Student: An arginine projects from a helix of our target, an ABM domain-containing protein from Actinomycetota, right into the site where a 93-residue minibinder sits.

The target sequence is: MSESTAFRVMLRMQIKPGMEQDFERVWLEVGDSVTSHPANLGQWLSRSDEEGVYYIVSDWVSEPLFREFETSDRHLQHRQQLHPYRSGGSMTTMHVVAHLRGDGADVTHREWEAAR

The starting binder is: MVYRPKTKEEGIEALEELIEIYDNAPLLDPKDVRSIMESLLNFPDPEIREIASDILEELDAAGPNPSPYQVYMMSSDNIVEGLKRMKEILENQ

What surrounds that arginine?

Tutor: The target's R79 meets the binder's A25, L27, Y69 and Y72. The site spans helical target residues such as F66, E70, H75 and H83, the loop residue R86, and strands carrying L11, M13 and S87 through M91. All structures and binding effects here are calculated, and only experiments could confirm them.

Student: What does Y69N/M73T do to the binder?

Tutor: Predicted binding is greatly reduced, and no reliable pose emerges. Both positions lie in helix 4, where Y69 rests against the target's L11, F66, E70, H75, R79 and M91, and M73 against its L11, M13, S90 and M91. Smaller polar side chains probably cannot cover this partly greasy surface.

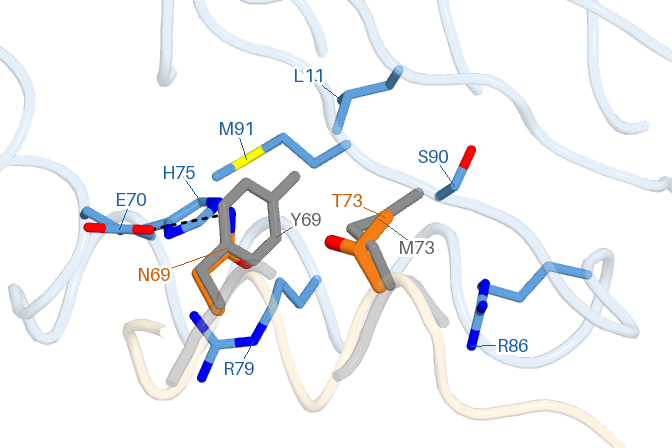
Y69N/M73T near the target's L11, H75 and M91, with old side chains gray, new ones orange and target residues blue. Throughout, dashed lines are the polar contacts of just the one model drawn; the discussion ignores those that don't recur across predictions.

Student: And Y69E alone?

Tutor: It is predicted to bind worse, again without a trustworthy pose. Glutamate removes the ring and would bring a negative charge near the target's E70 and hydrophobic residues, a likely mismatch.

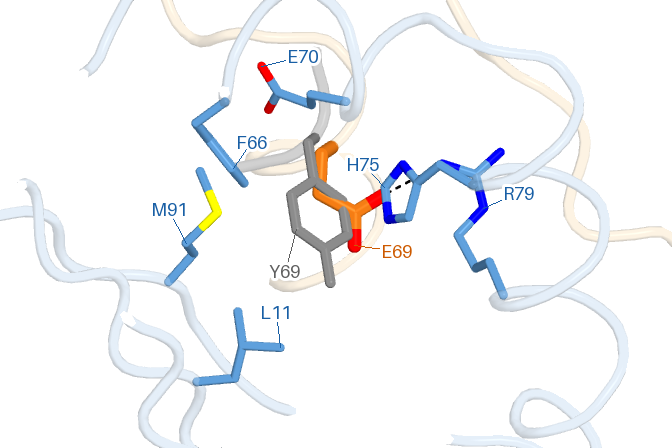
Y69E with the target's L11, F66, E70 and R79.

Student: What about Y22F/Y69F/S75L?

Tutor: The calculation favors it, making it the running best. F69 keeps the tyrosine's partners, while F22 in helix 1 and L75 in a loop retain backbone hydrogen bonds to the target's H83 and R86, respectively. Greater hydrophobicity may help, but the unchanged contacts single out no change.

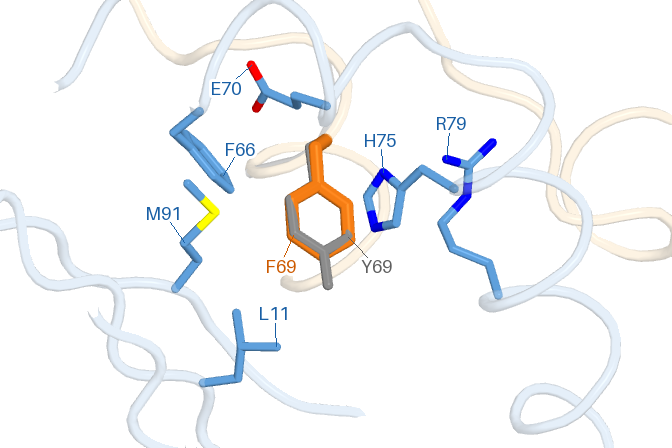
Y69F among the target's L11, F66, H75 and M91.

Student: Building on that, what does I79S do?

Tutor: Predicted binding is essentially unchanged, so I79 stays. Neither side chain at this helix 5 position steadily contacts the target, though the binder's F69 loses touch with the target's F66.

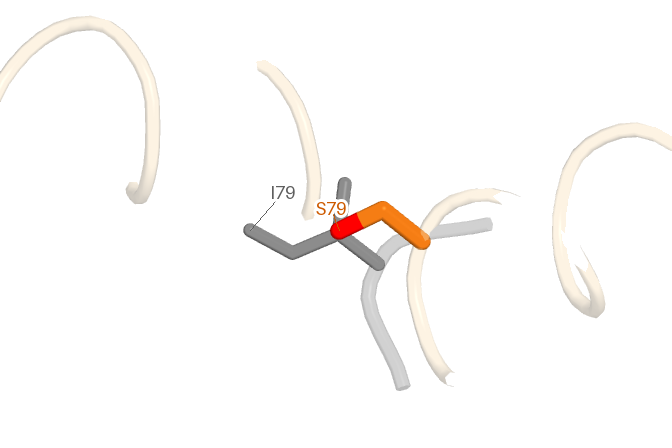
I79S, with no target residue close enough to draw.

Student: How does F69Y/Q70D fare?

Tutor: The predicted effect is negative. The binder's Q70, in helix 4, lies against the target's M91 and hydrogen-bonds to its backbone, whereas the shorter aspartate only grazes it. The restored tyrosine also misses the target's R79, so either change could contribute.

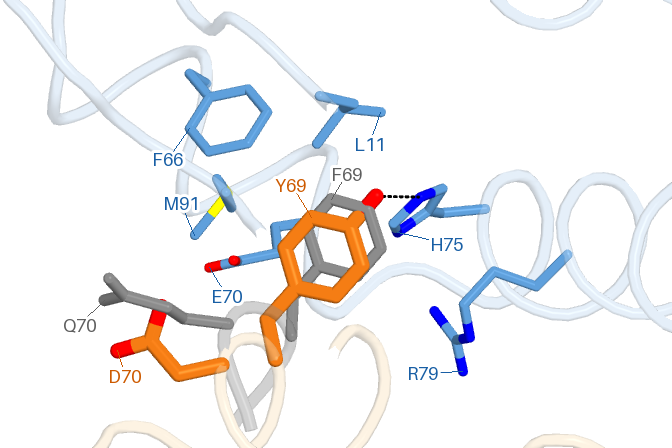
F69Y/Q70D beside the target's E70, R79 and M91.

Student: And Y72D/M74S, also in helix 4?

Tutor: It is predicted to destabilize the complex. Y72 lies against the target's R79, H83 and R86 and hydrogen-bonds to H83. Aspartate forms salt bridges with both arginines, but these apparently cannot replace the ring, and the binder's F22 and A25 lose backbone hydrogen bonds. Position 74 stays peripheral.

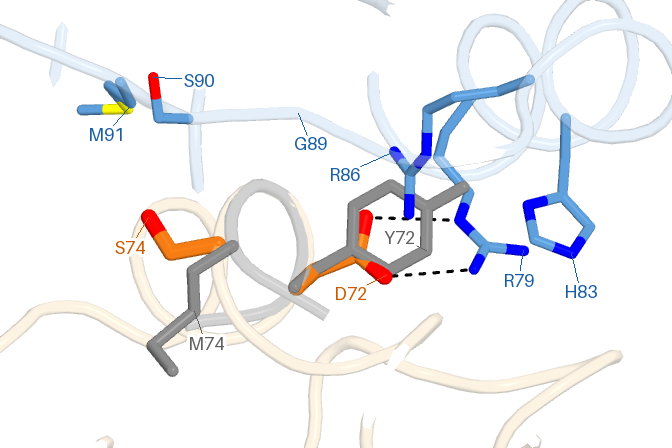
Y72D/M74S with the target's R79, H83, R86 and G89.

Student: What happens with F22Y/N78D?

Tutor: Predicted binding is improved, and this becomes the running best. Y22 keeps the backbone bond to the target's H83, now leans against that residue, and hydrogen-bonds to the target's R86. Position 78 in helix 5 makes no lasting contact either way, so the tyrosine is the likelier cause, though it is not isolated.

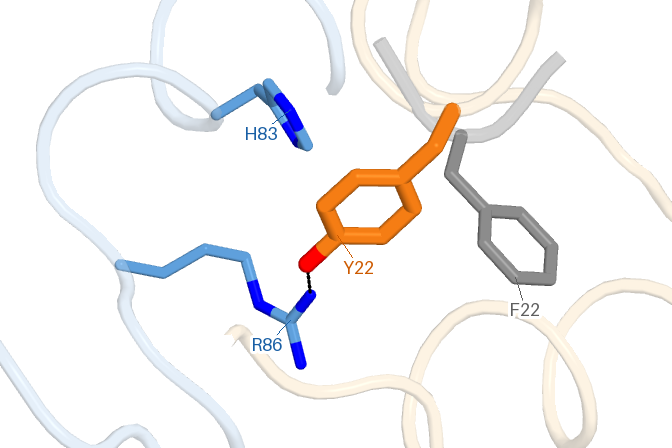
F22Y beside the target's H83 and R86.

Student: And D23F, next door?

Tutor: The calculation disfavors it. Both side chains merely brush the target's H83, so the ring finds little to cover. The binder's Y22 also loses its bond to the target's R86, which may explain the cost.

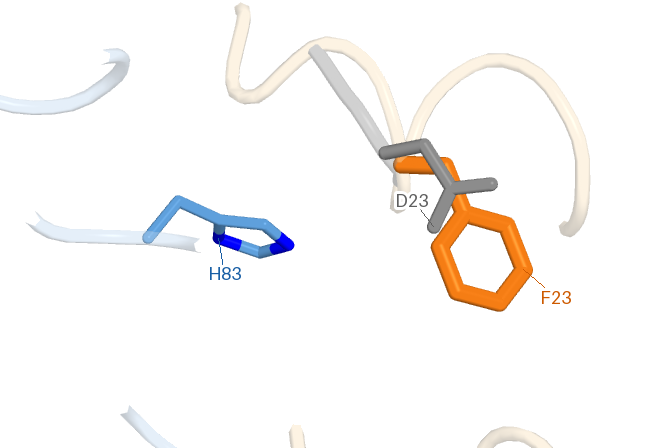
D23F near the target's H83.

Student: What does P26G do in the following loop?

Tutor: It is predicted to stabilize the complex and joins the running best. Proline skims the target's R79, and glycine skims both that and its L76. Elsewhere, the binder's M73 gains a backbone-to-backbone hydrogen bond with the target's S90. A more flexible loop may let the binder settle differently, though the local contacts explain little.

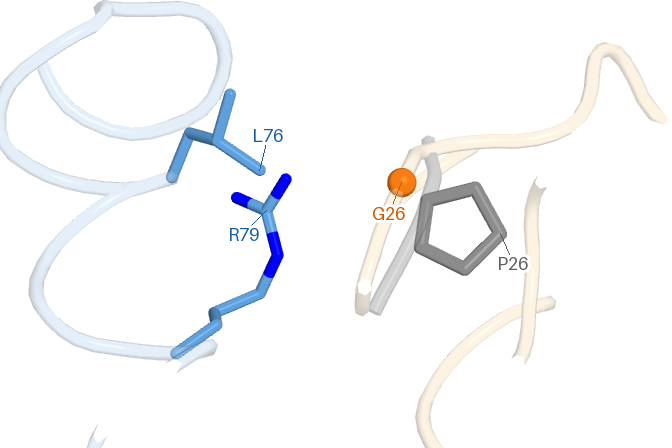
P26G near the target's L76 and R79.

Student: How about D23E/L27Y/F69V?

Tutor: It is predicted to bind much worse. Valine at 69 no longer reaches the target's L11, F66 or M91, plausibly the main loss. Loop position 27 trades the target's R79 for hydrogen bonds to the backbone of its T71 and S72, while position 23 remains marginal.

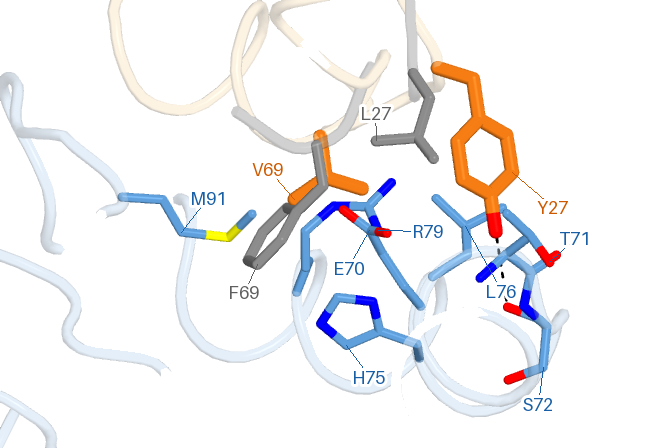
F69V and L27Y with the target's T71, S72, R79 and M91.

Student: And L27N by itself?

Tutor: The predicted effect is about neutral, and L27 stays. Asparagine replaces leucine's nonpolar contact with the target's R79 by a hydrogen bond. Arginine offers both a hydrocarbon stem and a polar tip, so either approach seems workable.

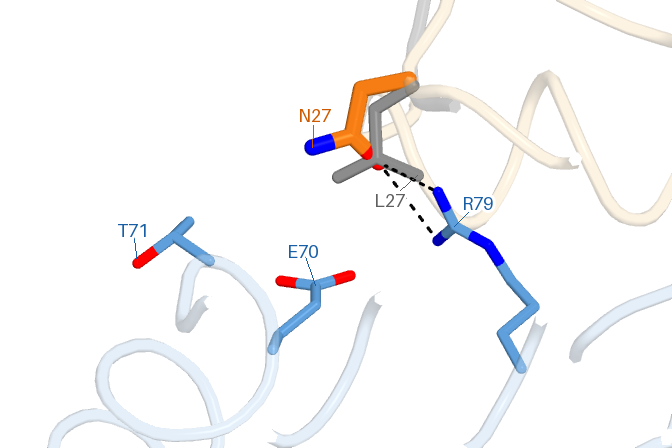
L27N near the target's E70, T71 and R79.

Student: What comes of F69H/L75F/S76L?

Tutor: The calculation strongly disfavors it. Histidine at 69 hydrogen-bonds to the target's E70 but gives up its L11, F66 and R79, suggesting that a small polar ring fits poorly. In the binder's loop, F75 loses the backbone bond to the target's R86, while position 76 now meets the target's G88.

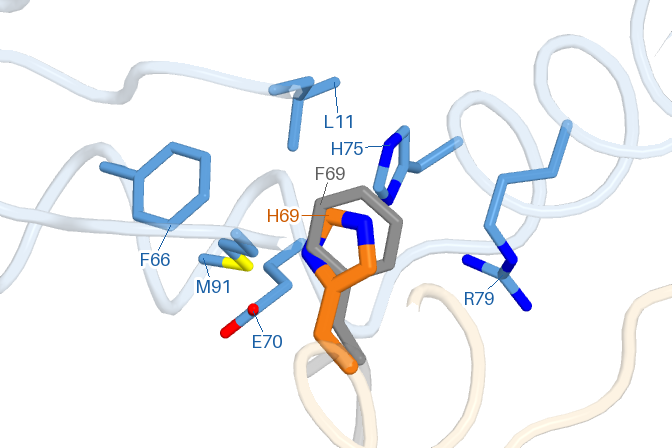
F69H among the target's L11, F66, E70 and H75.

Student: And N24T/S76L?

Tutor: Predicted binding is sharply reduced. Position 24 in helix 1 keeps its backbone bond to the target's Q80. Leucine presses against the target's R86, S87 and G88, where serine only skirted the last two. It may crowd that edge, since the binder's Y22 and Y72 lose interactions with R86.

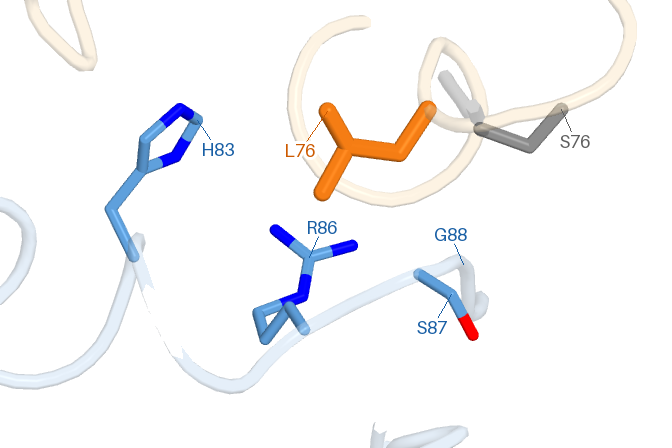
S76L beside the target's R86, S87 and G88.

Student: What about Y22L/L27I?

Tutor: This variant is predicted to bind worse. Leucine at 22 keeps the backbone bond to the target's H83 but loses the ring contact and the bond to its R86. Isoleucine at 27 shifts from the target's R79 to T71. Either loss could matter.

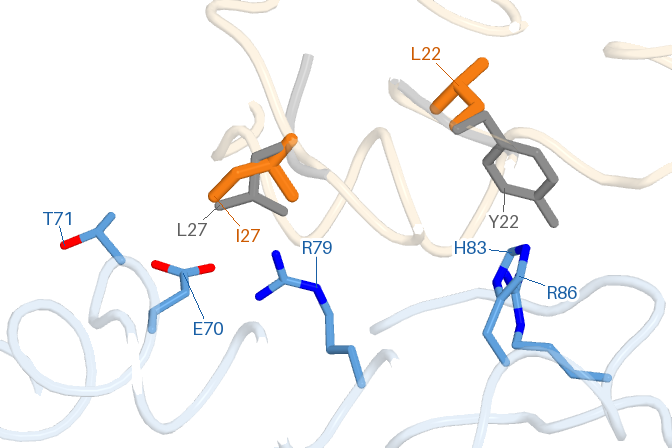
Y22L/L27I with the target's T71, R79, H83 and R86.

Student: How does L27R/M73K/L75I do?

Tutor: The predicted effect is strongly negative, with no dependable pose. Lysine would put charge where methionine meets the target's L11, M13 and M91, and arginine at 27 could repel the target's R79. Neither idea is separable from the change at 75.

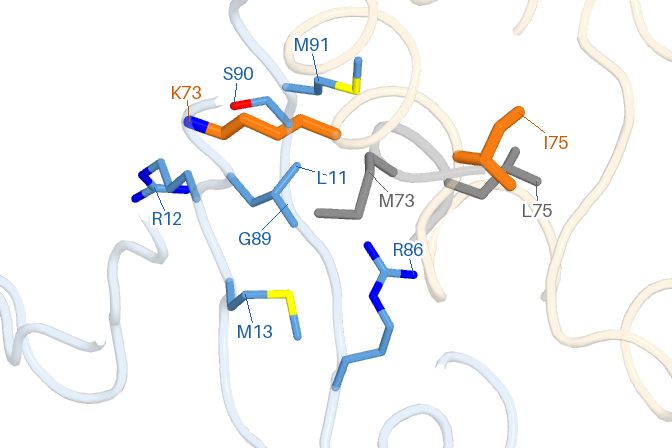
M73K and L75I, laid onto the earlier design's pose, near the target's L11, M13, R86 and M91.

Student: And Y22D/L75H?

Tutor: It is disfavored by the calculation. Both positions keep their backbone bonds, but aspartate reproduces neither tyrosine's contact against the target's H83 nor its bond to R86. A nearby arginine evidently does not guarantee a salt bridge.

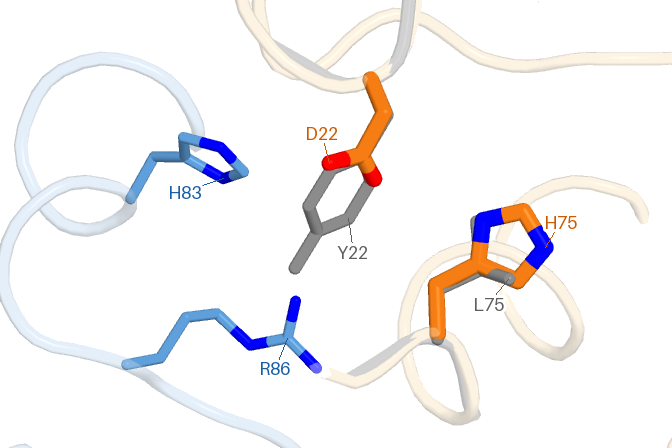
Y22D/L75H beside the target's H83 and R86.

Student: What does A25Y/Q70I/D77N give?

Tutor: It is predicted to destabilize the complex severely, leaving the pose uncertain. The binder's loop residue A25 nestles against the target's R79, Q80 and H83, where tyrosine may not fit. Isoleucine also lacks Q70's hydrogen-bonding amide, and D77 in helix 5 is where the binder pairs backbones with the target's S87, so the cause is unresolved.

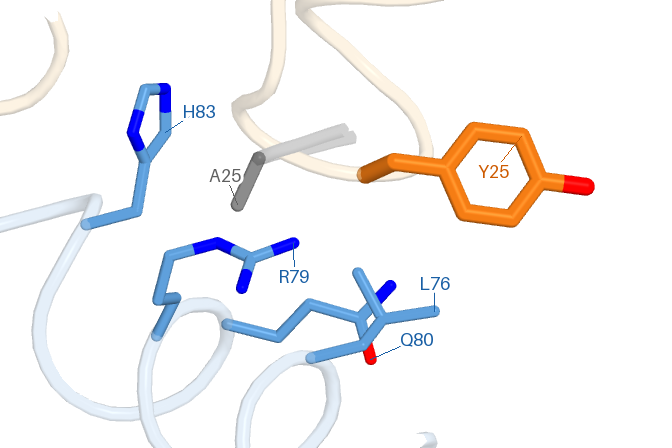
A25Y, laid onto the earlier design's pose, with the target's L76, R79, Q80 and H83.

Student: And N24S/M73F/D77Q?

Tutor: Predicted binding is greatly reduced. Positions 24 and 77 keep their contacts. Phenylalanine at 73 still reaches the target's L11 and M13 but loses its M91 and the backbone pairing with G89 and S90. A rigid ring perhaps cannot follow the strands as methionine does.

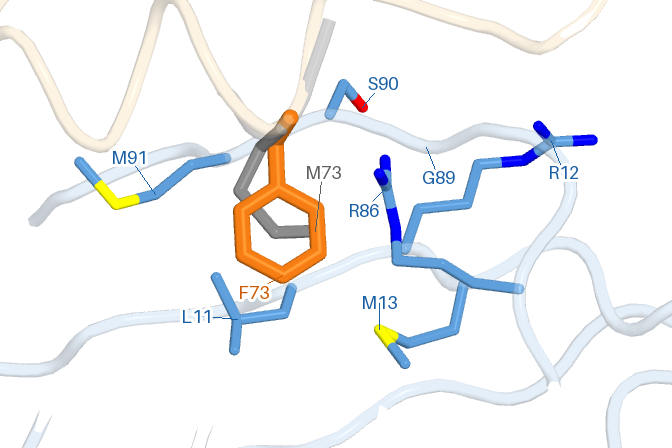
M73F with the target's L11, M13, G89, S90 and M91.

Student: What about Y22L/F69I?

Tutor: It is predicted to bind far worse. Leucine at 22 again retains only the backbone bond, and isoleucine at 69 falls short of the target's L11 and F66. Hydrophobicity without a ring's reach seems insufficient.

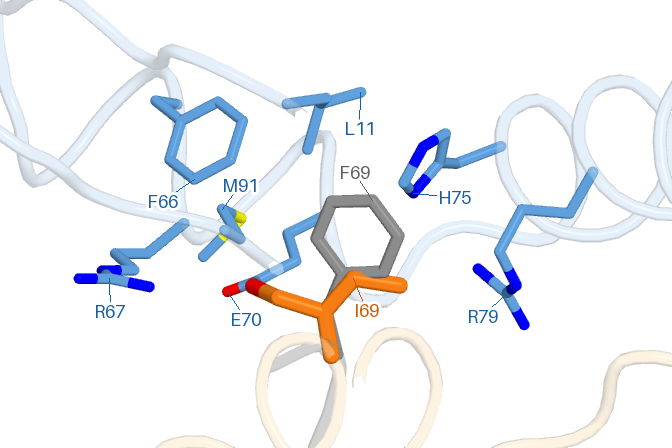
F69I among the target's L11, F66, H75 and M91.

Student: Which design comes out best overall?

Tutor: The one carrying P26G/Y69F/S75L/N78D, with Y22 restored. It is predicted to bind far better than the start, and its modelled interface is confident.

Its sequence is: MVYRPKTKEEGIEALEELIEIYDNAGLLDPKDVRSIMESLLNFPDPEIREIASDILEELDAAGPNPSPFQVYMMLSDDIVEGLKRMKEILENQ

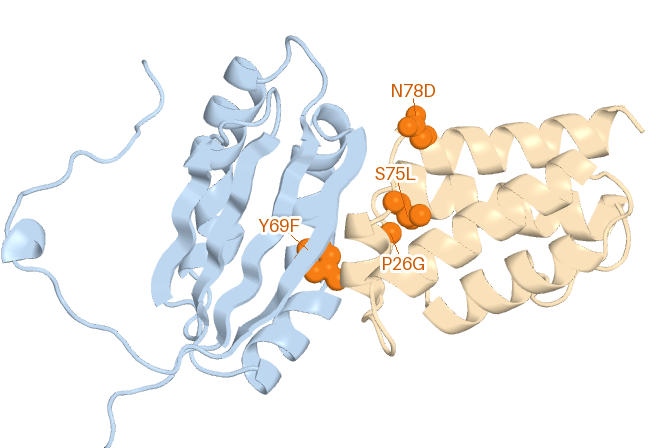
The final complex, with the target pale blue, the binder pale orange and side chains that differ from the start as orange spheres.

Student: So what does this target want from a binder?

Tutor: The predictions favor an interface built around helix 4: a large aromatic ring at 69 reaching the target's L11 and F66, glutamine at 70 bonding to its M91, tyrosine at 72 across its R79, H83 and R86, and flexible methionine at 73 along its strands. Around these, they favor tyrosine at 22, small alanine at 25, glycine at 26, and preserved backbone bonds from 75 and 77. Position 27 accepts leucine or asparagine.

They disfavor glutamate at 69 and phenylalanine at 23. With less certainty, because those changes come in combinations, they also argue against other small or polar residues at 69, aspartate at 70 or 72, replacing Y22 or M73, and added bulk at 25 or 76.